Mutating a nanobody against a TetR family regulator

An arginine stands out among the glutamates of a helix near the N terminus of the target, a TetR family transcriptional regulator from Eubacteriales. All structures and binding effects here are computed rather than measured, and may be mistaken.

Target: MGTKERRETEIEAFRSKIFDAASRILIDEGYEKLSIRKIAKIIDYSPGAIYHYFSSKAEILLMLYEENEKKIAEKLIEIPIDESNPEDTYVNVIKTFINLTLEAPDHYTAVFLNPIEILQDKVGMLREENISENFLRLYKVGIEAGKFDPNDFKTKIQLIWIYTNGLISRLVLEDDISIERRNLLIEKHCSYIRDMLLLKNNKE

Starting nanobody: DVQLVESGGGLVQPGGSLRLSCAASESILRKHFMAWYRQGPGEQRELVAVITTKGFTLYADSVKGRFTISRDNAKNMVYLLMSNLRPEDTAVYYCNRVAGVPWGQGTQVTVSS

A model of the two together, with the target as the first chain:
Amino acid sequence: MGTKERRETEIEAFRSKIFDAASRILIDEGYEKLSIRKIAKIIDYSPGAIYHYFSSKAEILLMLYEENEKKIAEKLIEIPIDESNPEDTYVNVIKTFINLTLEAPDHYTAVFLNPIEILQDKVGMLREENISENFLRLYKVGIEAGKFDPNDFKTKIQLIWIYTNGLISRLVLEDDISIERRNLLIEKHCSYIRDMLLLKNNKE
Amino acid sequence: DVQLVESGGGLVQPGGSLRLSCAASESILRKHFMAWYRQGPGEQRELVAVITTKGFTLYADSVKGRFTISRDNAKNMVYLLMSNLRPEDTAVYYCNRVAGVPWGQGTQVTVSS
């Protein structure tokens, strides 16, 4: 391993330590307790070393959001498209998104439910106005198959996002929901999304 | 390794405009939120503008409505169009991925009365 490769590995490892400490503080104590000084103490570094990477709390949350978005996007792109059953593919992508998000519910809470001035306003807009290129492509596959309604379909994609985020918010915030009830809600949600996607195909 | 080159700074009168440019590698631009930062004399570096991988933009309150971040993936460039410049915008401006290192040399913007 060359000196350049070793240096890059060291930088990424240090960045990962900062990421892990910031994530832990957000999960355990919330945004108001996040500070560069606290991160430095957790990873046993000077605050000056941390300032080399971050100028603000908002920047740390942008990094956390970016990393979560990349992780989810990588998994969703692996899902093969069934052009004969685009509704099943779309529902599978939605279900996979739900399950991946629930694997790190505290990240969802920190990014989407935390009152971070610069992030809260724009992350809210990103959630509502950000129609994933993948979902647009999936919907268009369904249009080409003659199965999905081509009219006003961006509104339908947005509504599916609203319903899906409503479900996730409920599941993240409810402490005492059983695994069985959680799975039932996810399956019912996916069933309703499937019905919403299909043109007047006989539902039975 | 530094793959970020900022340019386009200079001396401008209050109310003037400048466009800053950032040459970055394709791998950085495709994978990361990109940002402009600035550092005034004796101050800490502050986040000014962010553009996400999908093209959504975020701005610090101090520059909203005056600054515009954009990206041109075909040219591997990130831009900061600054308008209605004020003396308090005087700083060295840096481009990077969000929370990225190392930093480039930056480009000096001086708004003189």
């Amino acid at each position: 391993m060359g000196t350049k490769e070793r240096r890059e590995t060291e930088i990424e490892a240090f960045r990962s330590k900062i990421f892990d400490a910031a994530s832990r503080i957000l999960i355990d104590e919330g945004y108001e307790k996040l500070s560069i000084r606290k991160i430095a103490k957790i990873i046993d570094y000077s605050p000056g070393a941390i300032y080399h990477y971050f100028s603000s709390k908002a920047e740390i949350l942008l990094m956390l959001y970016e990393e979560n978005e990349k992780k989810i996007a990588e998994k969703l792109i692996e899902i093969p498209i069934d052009e004969s059953n685009p509704e099943d593919t779309y529902v599978n992508v939605i279900k996979t998104f739900i399950n991946l998000t629930l694997e790190a519910p505290d990240h969802y809470t920190a990014v989407f439910l935390n009152p971070i001035e610069i992030l809260q306003d724009k992350v809210g807009m990103l959630r509502e106005e950000n129609i994933s290129e993948n979902f647009l492509r999936l919907y268009k596959v369904g249009i080409e198959a003659g199965k999905f309604d081509p009219n006003d379909f961006k509104t339908k994609i947005q509504l599916i996002w609203i319903y899906t985020n409503g479900l996730i918010s409920r599941l993240v915030l409810e402490d005492d929901i059983s695994i069985e009830r959680r799975n039932l809600l996810i399956e019912k949600h996916c069933s309703y999304i499937r019905d919403m996607l299909l043109l007047k195909n006989n539902k039975e | 390794d530094v793959q970020l080159v900022e340019s386009g700074g200079g001396l401008v009168q209050p109310g003037g405009s400048l466009r800053l440019s950032c040459a970055a590698s394709e791998s950085i631009l495709r994978k990361h939120f990109m940002a402009w930062y600035r550092q005034g004399p004796g101050e800490q570096r502050e986040l000014v503008a962010v553009i996400t991988t999908k093209g959504f933009t975020l701005y610090a309150d101090s520059v909203k409505g005056r600054f515009t971040i954009s990206r041109d993936n075909a040219k591997n460039m990130v831009y900061l169009l600054m308008s209605n410049l004020r003396p308090e915008d005087t700083a060295v401006y840096y481009c990077n991925r969000v929370a990225g290192v190392p930093w480039g040399q930056g480009t000096q913007v001086t708004v003189s009365s």

Numbering is sequential along each chain, without an antibody scheme. Mutations are always in the binder, and each mutant is compared with the parent sequence, the best design so far.

1. True or false: T57F in CDR2 strengthens predicted binding. Result: False; it is essentially unchanged. The threonine has no stable partner, and the phenylalanine only grazes target Asn130, apparently burying too little of its ring to matter. The parent sequence stays.

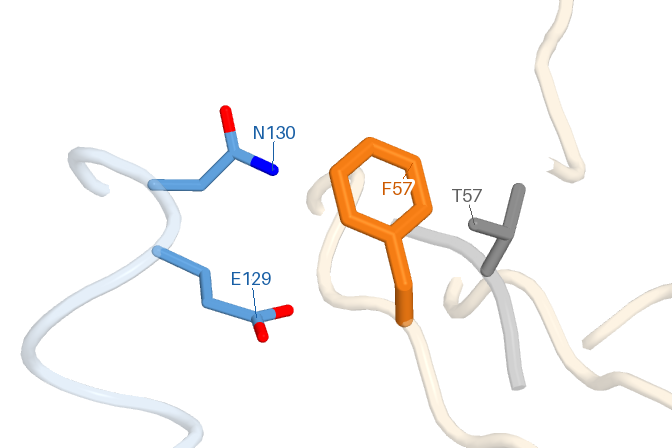
T57F near target Glu129 and Asn130, with the old side chain gray, the new one orange and target residues blue. Throughout, dashed lines are the polar contacts of just the one model drawn; the description keeps to bonds found in a majority of the models.

2. Does A99G in CDR3 hurt or help predicted binding? Result: It helps, and is carried forward. Glycine gives up alanine's contact with target Phe54 but keeps the backbone hydrogen bonds to target Arg15 and Glu59. Binder Leu47 also meets target Ile118. Removing the methyl group may let the loop settle more comfortably.

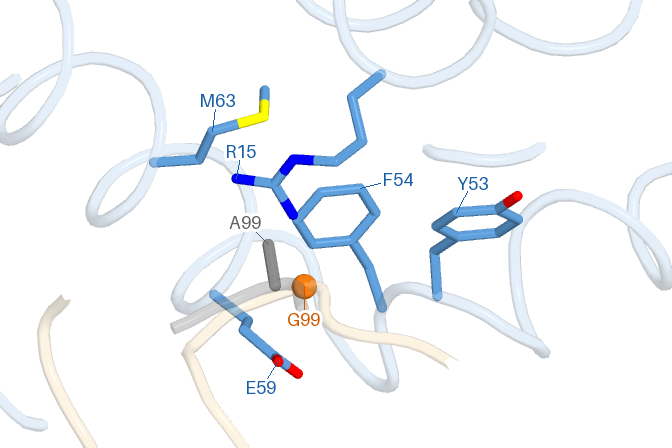
A99G beside target Arg15, Phe54 and Glu59.

3. How should L58D in CDR2 rank against the parent sequence in predicted binding? Result: Below it, so leucine stays. Leucine rests against target Ile118, Leu119 and Lys122. Aspartate keeps the first two and hydrogen bonds to the Leu119 backbone, but placing a charge against hydrophobic residues probably costs more than this bond and new packing elsewhere repay.

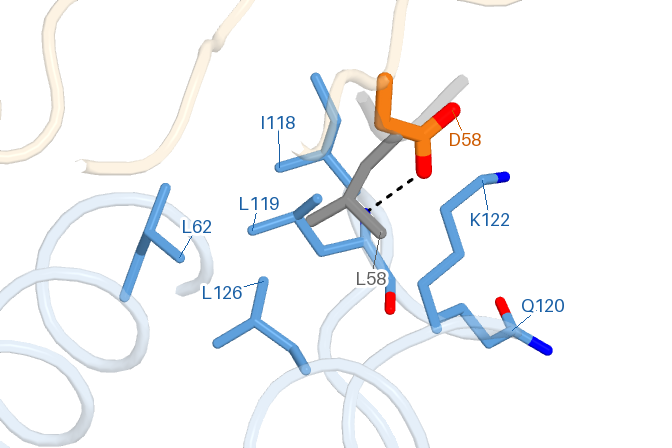
L58D beside target Ile118, Leu119 and Lys122.

4. True or false: G100V in CDR3 improves modelled binding. Result: False; it weakens, and glycine stays. Glycine lightly touches target Arg15, His52 and Tyr53, while valine brushes only Arg15. These faint contacts explain little, though valine may restrict the loop without adding useful packing.

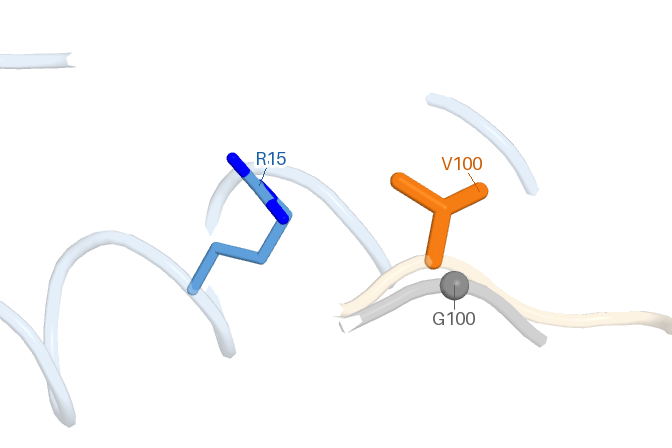
G100V beside target Arg15.

5. Does F56I in CDR2 hurt or help computed binding? Result: It helps, and joins the parent sequence. Both side chains contact target Met125 and Leu126, but isoleucine trades target Lys122 for Glu129. The backbone of binder Thr57 now bonds to that lysine, and binder Val98 reaches target Leu62 and Met63. A smaller hydrophobic group may let its neighbours approach.

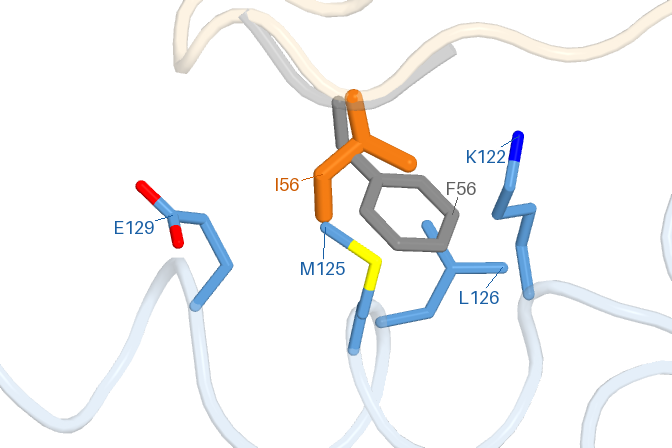
F56I among target Lys122, Met125, Leu126 and Glu129.

6. Where should K54E+V98I+V101T, spanning CDR2 and CDR3, rank in predicted binding? Result: Above the parent sequence, which it replaces. The binder shifts position. Its Lys54 had a salt bridge with target Glu133; Glu54 instead hydrogen bonds to target Ser132 and the backbone of Glu133 and Asn134. Binder Ile98 keeps target Arg15 and Leu62 while exchanging Met63 for Glu59, and binder Thr101 loses target Ile11. The new hydrogen bonds may matter, but no single mutation can be credited.

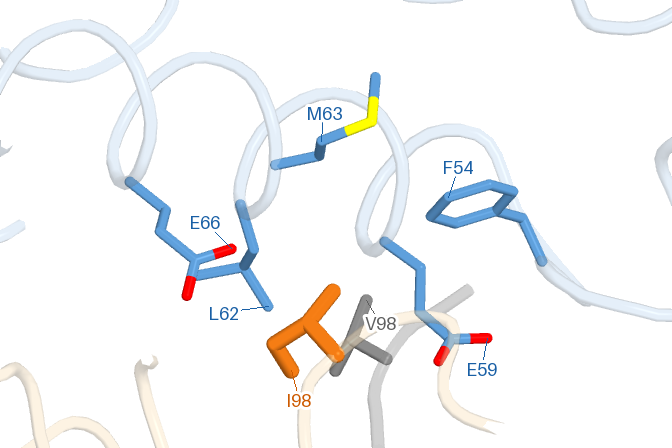
V98I beside target Glu59, Leu62 and Met63.

7. True or false: T52I+G100S, in CDR2 and CDR3, strengthens predicted binding. Result: False; it becomes far weaker, and neither is kept. Binder residue 52 moves from target Tyr65 to Leu126, while Ser100, like glycine, only skims the target. The binder shifts, and its His32 and Thr53 lose hydrogen bonds to target Glu66 and Glu69. A disturbed fit along that helix is a plausible cause, with either mutation possibly responsible.

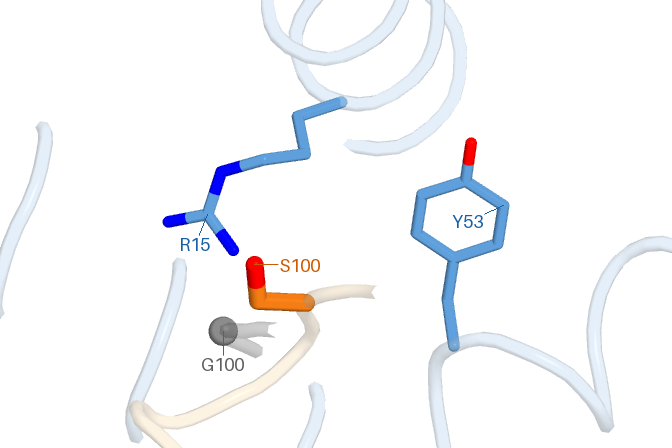
G100S near target Arg15 and Tyr53.

8. Does G100Y+T101Y in CDR3 hurt or help modelled binding? Result: It helps, and both are kept. Where glycine hardly made contact, binder Tyr100 lies against target Ile11, Glu12 and Arg15 and hydrogen bonds to Glu12. Binder Tyr101 keeps target Tyr53 and swaps His52 for Arg7 and Ile11. Binder Arg97 gains a salt bridge to target Glu8. Tyrosine's ring and hydroxyl seem suited to this partly greasy, partly charged helix.

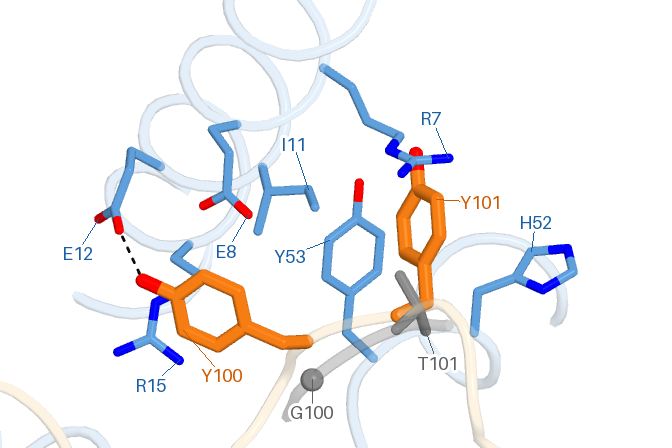
G100Y+T101Y with target Arg7, Ile11, Glu12, Arg15 and Tyr53.

9. How should I56D rank against the parent sequence in predicted binding? Result: Far below, so it is dropped. Isoleucine nestles against target Met125, Asn130 and Ile131. The mutant cannot be placed reliably, leaving its contacts unknown, but a carboxylate probably suits this largely hydrophobic patch poorly.

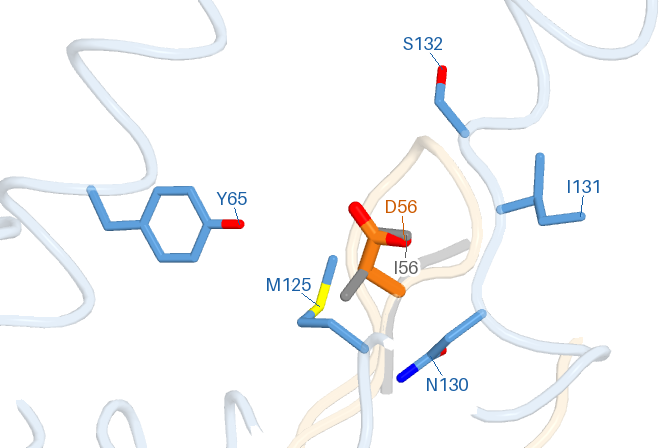
I56D laid onto the parent's pose, near target Met125, Asn130 and Ile131.

10. True or false: Y101A tightens computed binding. Result: False; it is about the same, and tyrosine stays. Alanine loses target Arg7 and Ile11 but contacts His52 and Tyr53, while the backbone of binder Gly99 bonds to target Arg15. The ring appears dispensable, suggesting that binder Tyr100 contributes more to the gain in mutant 8.

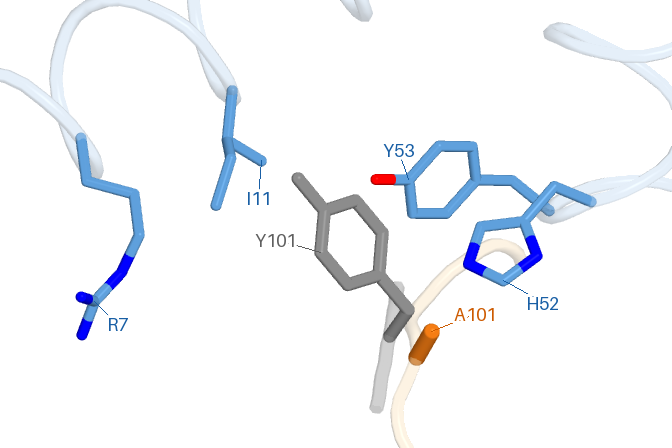
Y101A beside target Arg7, Ile11, His52 and Tyr53.

11. Does T57I+Y100K hurt or help predicted binding? Result: It hurts greatly, and is discarded. Binder Thr57, idle at the start, by now hydrogen bonds to target Arg127 and Asn130; isoleucine has no hydroxyl and makes only glancing contact. Binder Lys100 loses tyrosine's packing and its bond to target Glu12, forming no salt bridge in return. Either loss could explain the drop.

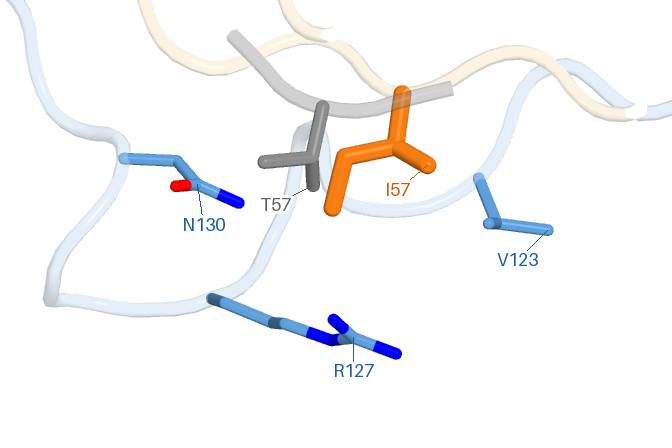
T57I near target Val123, Arg127 and Asn130.

12. Where should E54R rank in modelled binding? Result: Far below the parent sequence, which stays. Arginine forms a salt bridge with target Glu69 but forfeits glutamate's hydrogen bonds to target Ser132, Glu133 and Asn134. Binder Thr52 and Ile56 also lose packing. Even on an acidic surface, local hydrogen bonding seems to outweigh charge matching.

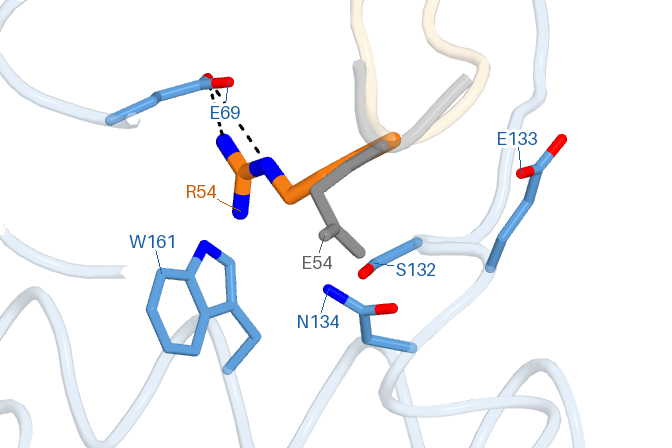
E54R among target Glu69, Ser132, Glu133 and Asn134.

13. True or false: Y59K in CDR2 strengthens predicted binding. Result: False; it hardly changes, and the mutation is not kept. Tyrosine leans on target Arg127 and bonds through its backbone to Asp121. Lysine substitutes a salt bridge to target Glu128 and a backbone bond to Leu126. With a few contacts lost elsewhere, the exchange appears even.

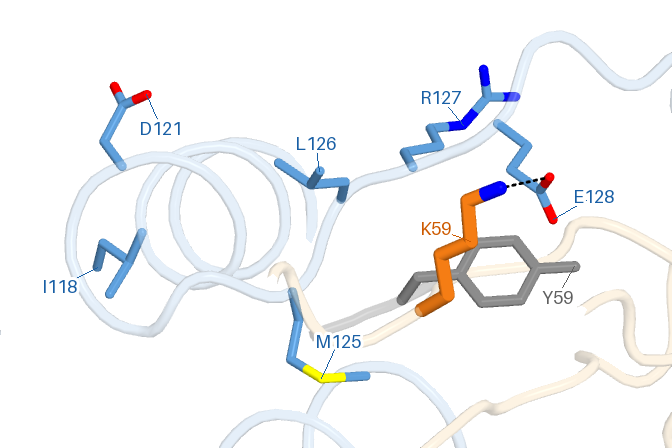
Y59K near target Asp121, Leu126, Arg127 and Glu128.

14. Does H32D+F33Y+V50A, spanning CDR1 and CDR2, hurt or help computed binding? Result: It hurts badly, and none is kept. Replacing a loosely engaged histidine, binder Asp32 pairs with target Lys70 but sits near Glu66. Binder Tyr33 retains phenylalanine's contacts and adds a hydrogen bond to target Glu69, while binder Ala50, like valine, makes little contact. Binder Glu54 also approaches target Glu69. Repulsion between acids is plausible, though no mutation is isolated.

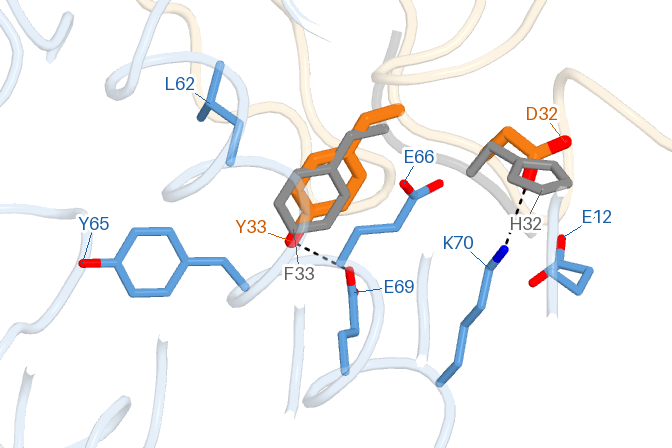
H32D+F33Y beside target Tyr65, Glu66, Glu69 and Lys70.

15. How should I56V+T57M+G99S rank in predicted binding? Result: Far below the parent sequence, which stays. Binder Val56 loses target Met125 and Ile131, and binder Met57 loses threonine's side-chain bonds to target Arg127 and Asn130. Binder Ser99 does more than glycine, bonding to target Arg15 and Glu59 and touching Phe54. The CDR2 losses may dominate, but serine could also cost something, since glycine outranked alanine there.

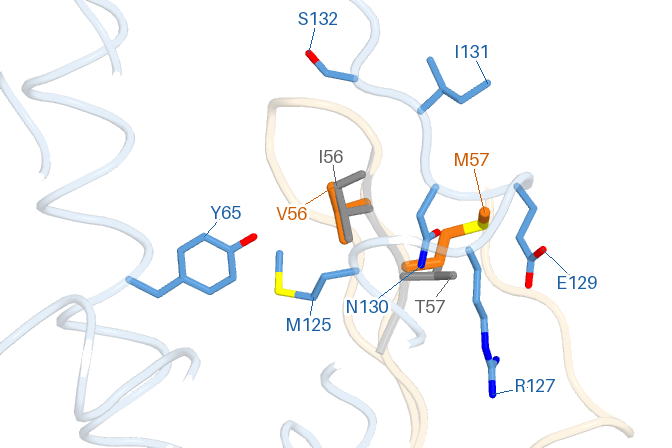
I56V+T57M near target Met125, Arg127, Asn130 and Ile131.

16. True or false: I98L in CDR3 improves predicted binding. Result: False; it is far weaker, and isoleucine stays. Isoleucine fits against target Glu59 and Leu62, with a backbone bond to Arg15. The mutant yields no trustworthy complex, so its contacts cannot explain the drop. Branching next to the backbone, shared by isoleucine and the original valine, may help shape the loop.

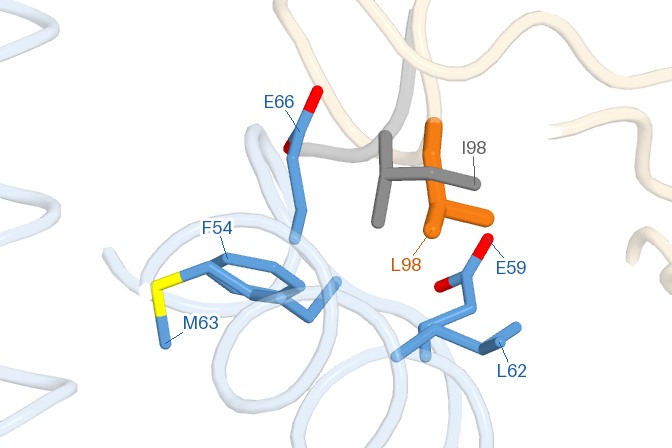
I98L laid onto the parent's pose, near target Glu59, Leu62 and Met63.

The best design overall is mutant 8, carrying K54E+F56I+V98I+A99G+G100Y+V101Y. It has a confidently modelled interface and is predicted to bind far better than the start.

Final nanobody: DVQLVESGGGLVQPGGSLRLSCAASESILRKHFMAWYRQGPGEQRELVAVITTEGITLYADSVKGRFTISRDNAKNMVYLLMSNLRPEDTAVYYCNRIGYYPWGQGTQVTVSS

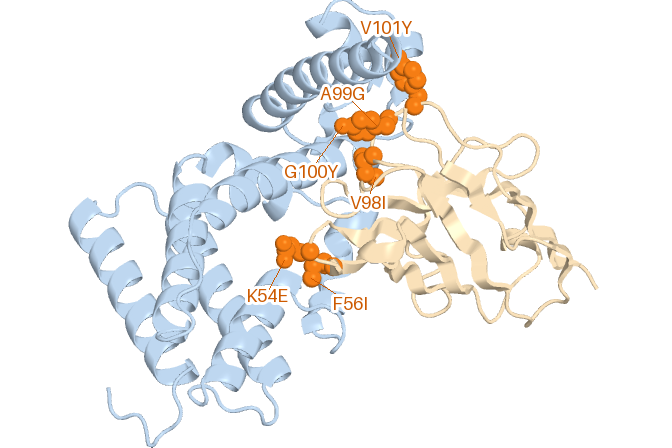
The final complex, with the target pale blue, the binder pale orange and side chains that differ from the start as orange spheres.

The predictions favor a binder anchored by CDR2 and CDR3. In CDR2, they favor Glu54 for hydrogen bonds around target Ser132, a compact hydrophobic Ile56 against target Met125 and Ile131, and probably a hydroxyl at Thr57. In CDR3, they favor Ile98, a minimal Gly99 and, by inference, Tyr100 across the helix bearing target Arg15. Binder Phe33 and Tyr37 add contacts along the helix from target Glu59 to Glu69, while binder positions 59 and 101 tolerate some change. The binder changes to avoid are aspartate at 56 or 58, arginine at 54, leucine at 98, valine at 100 and, less certainly, an extra acid facing target Glu66.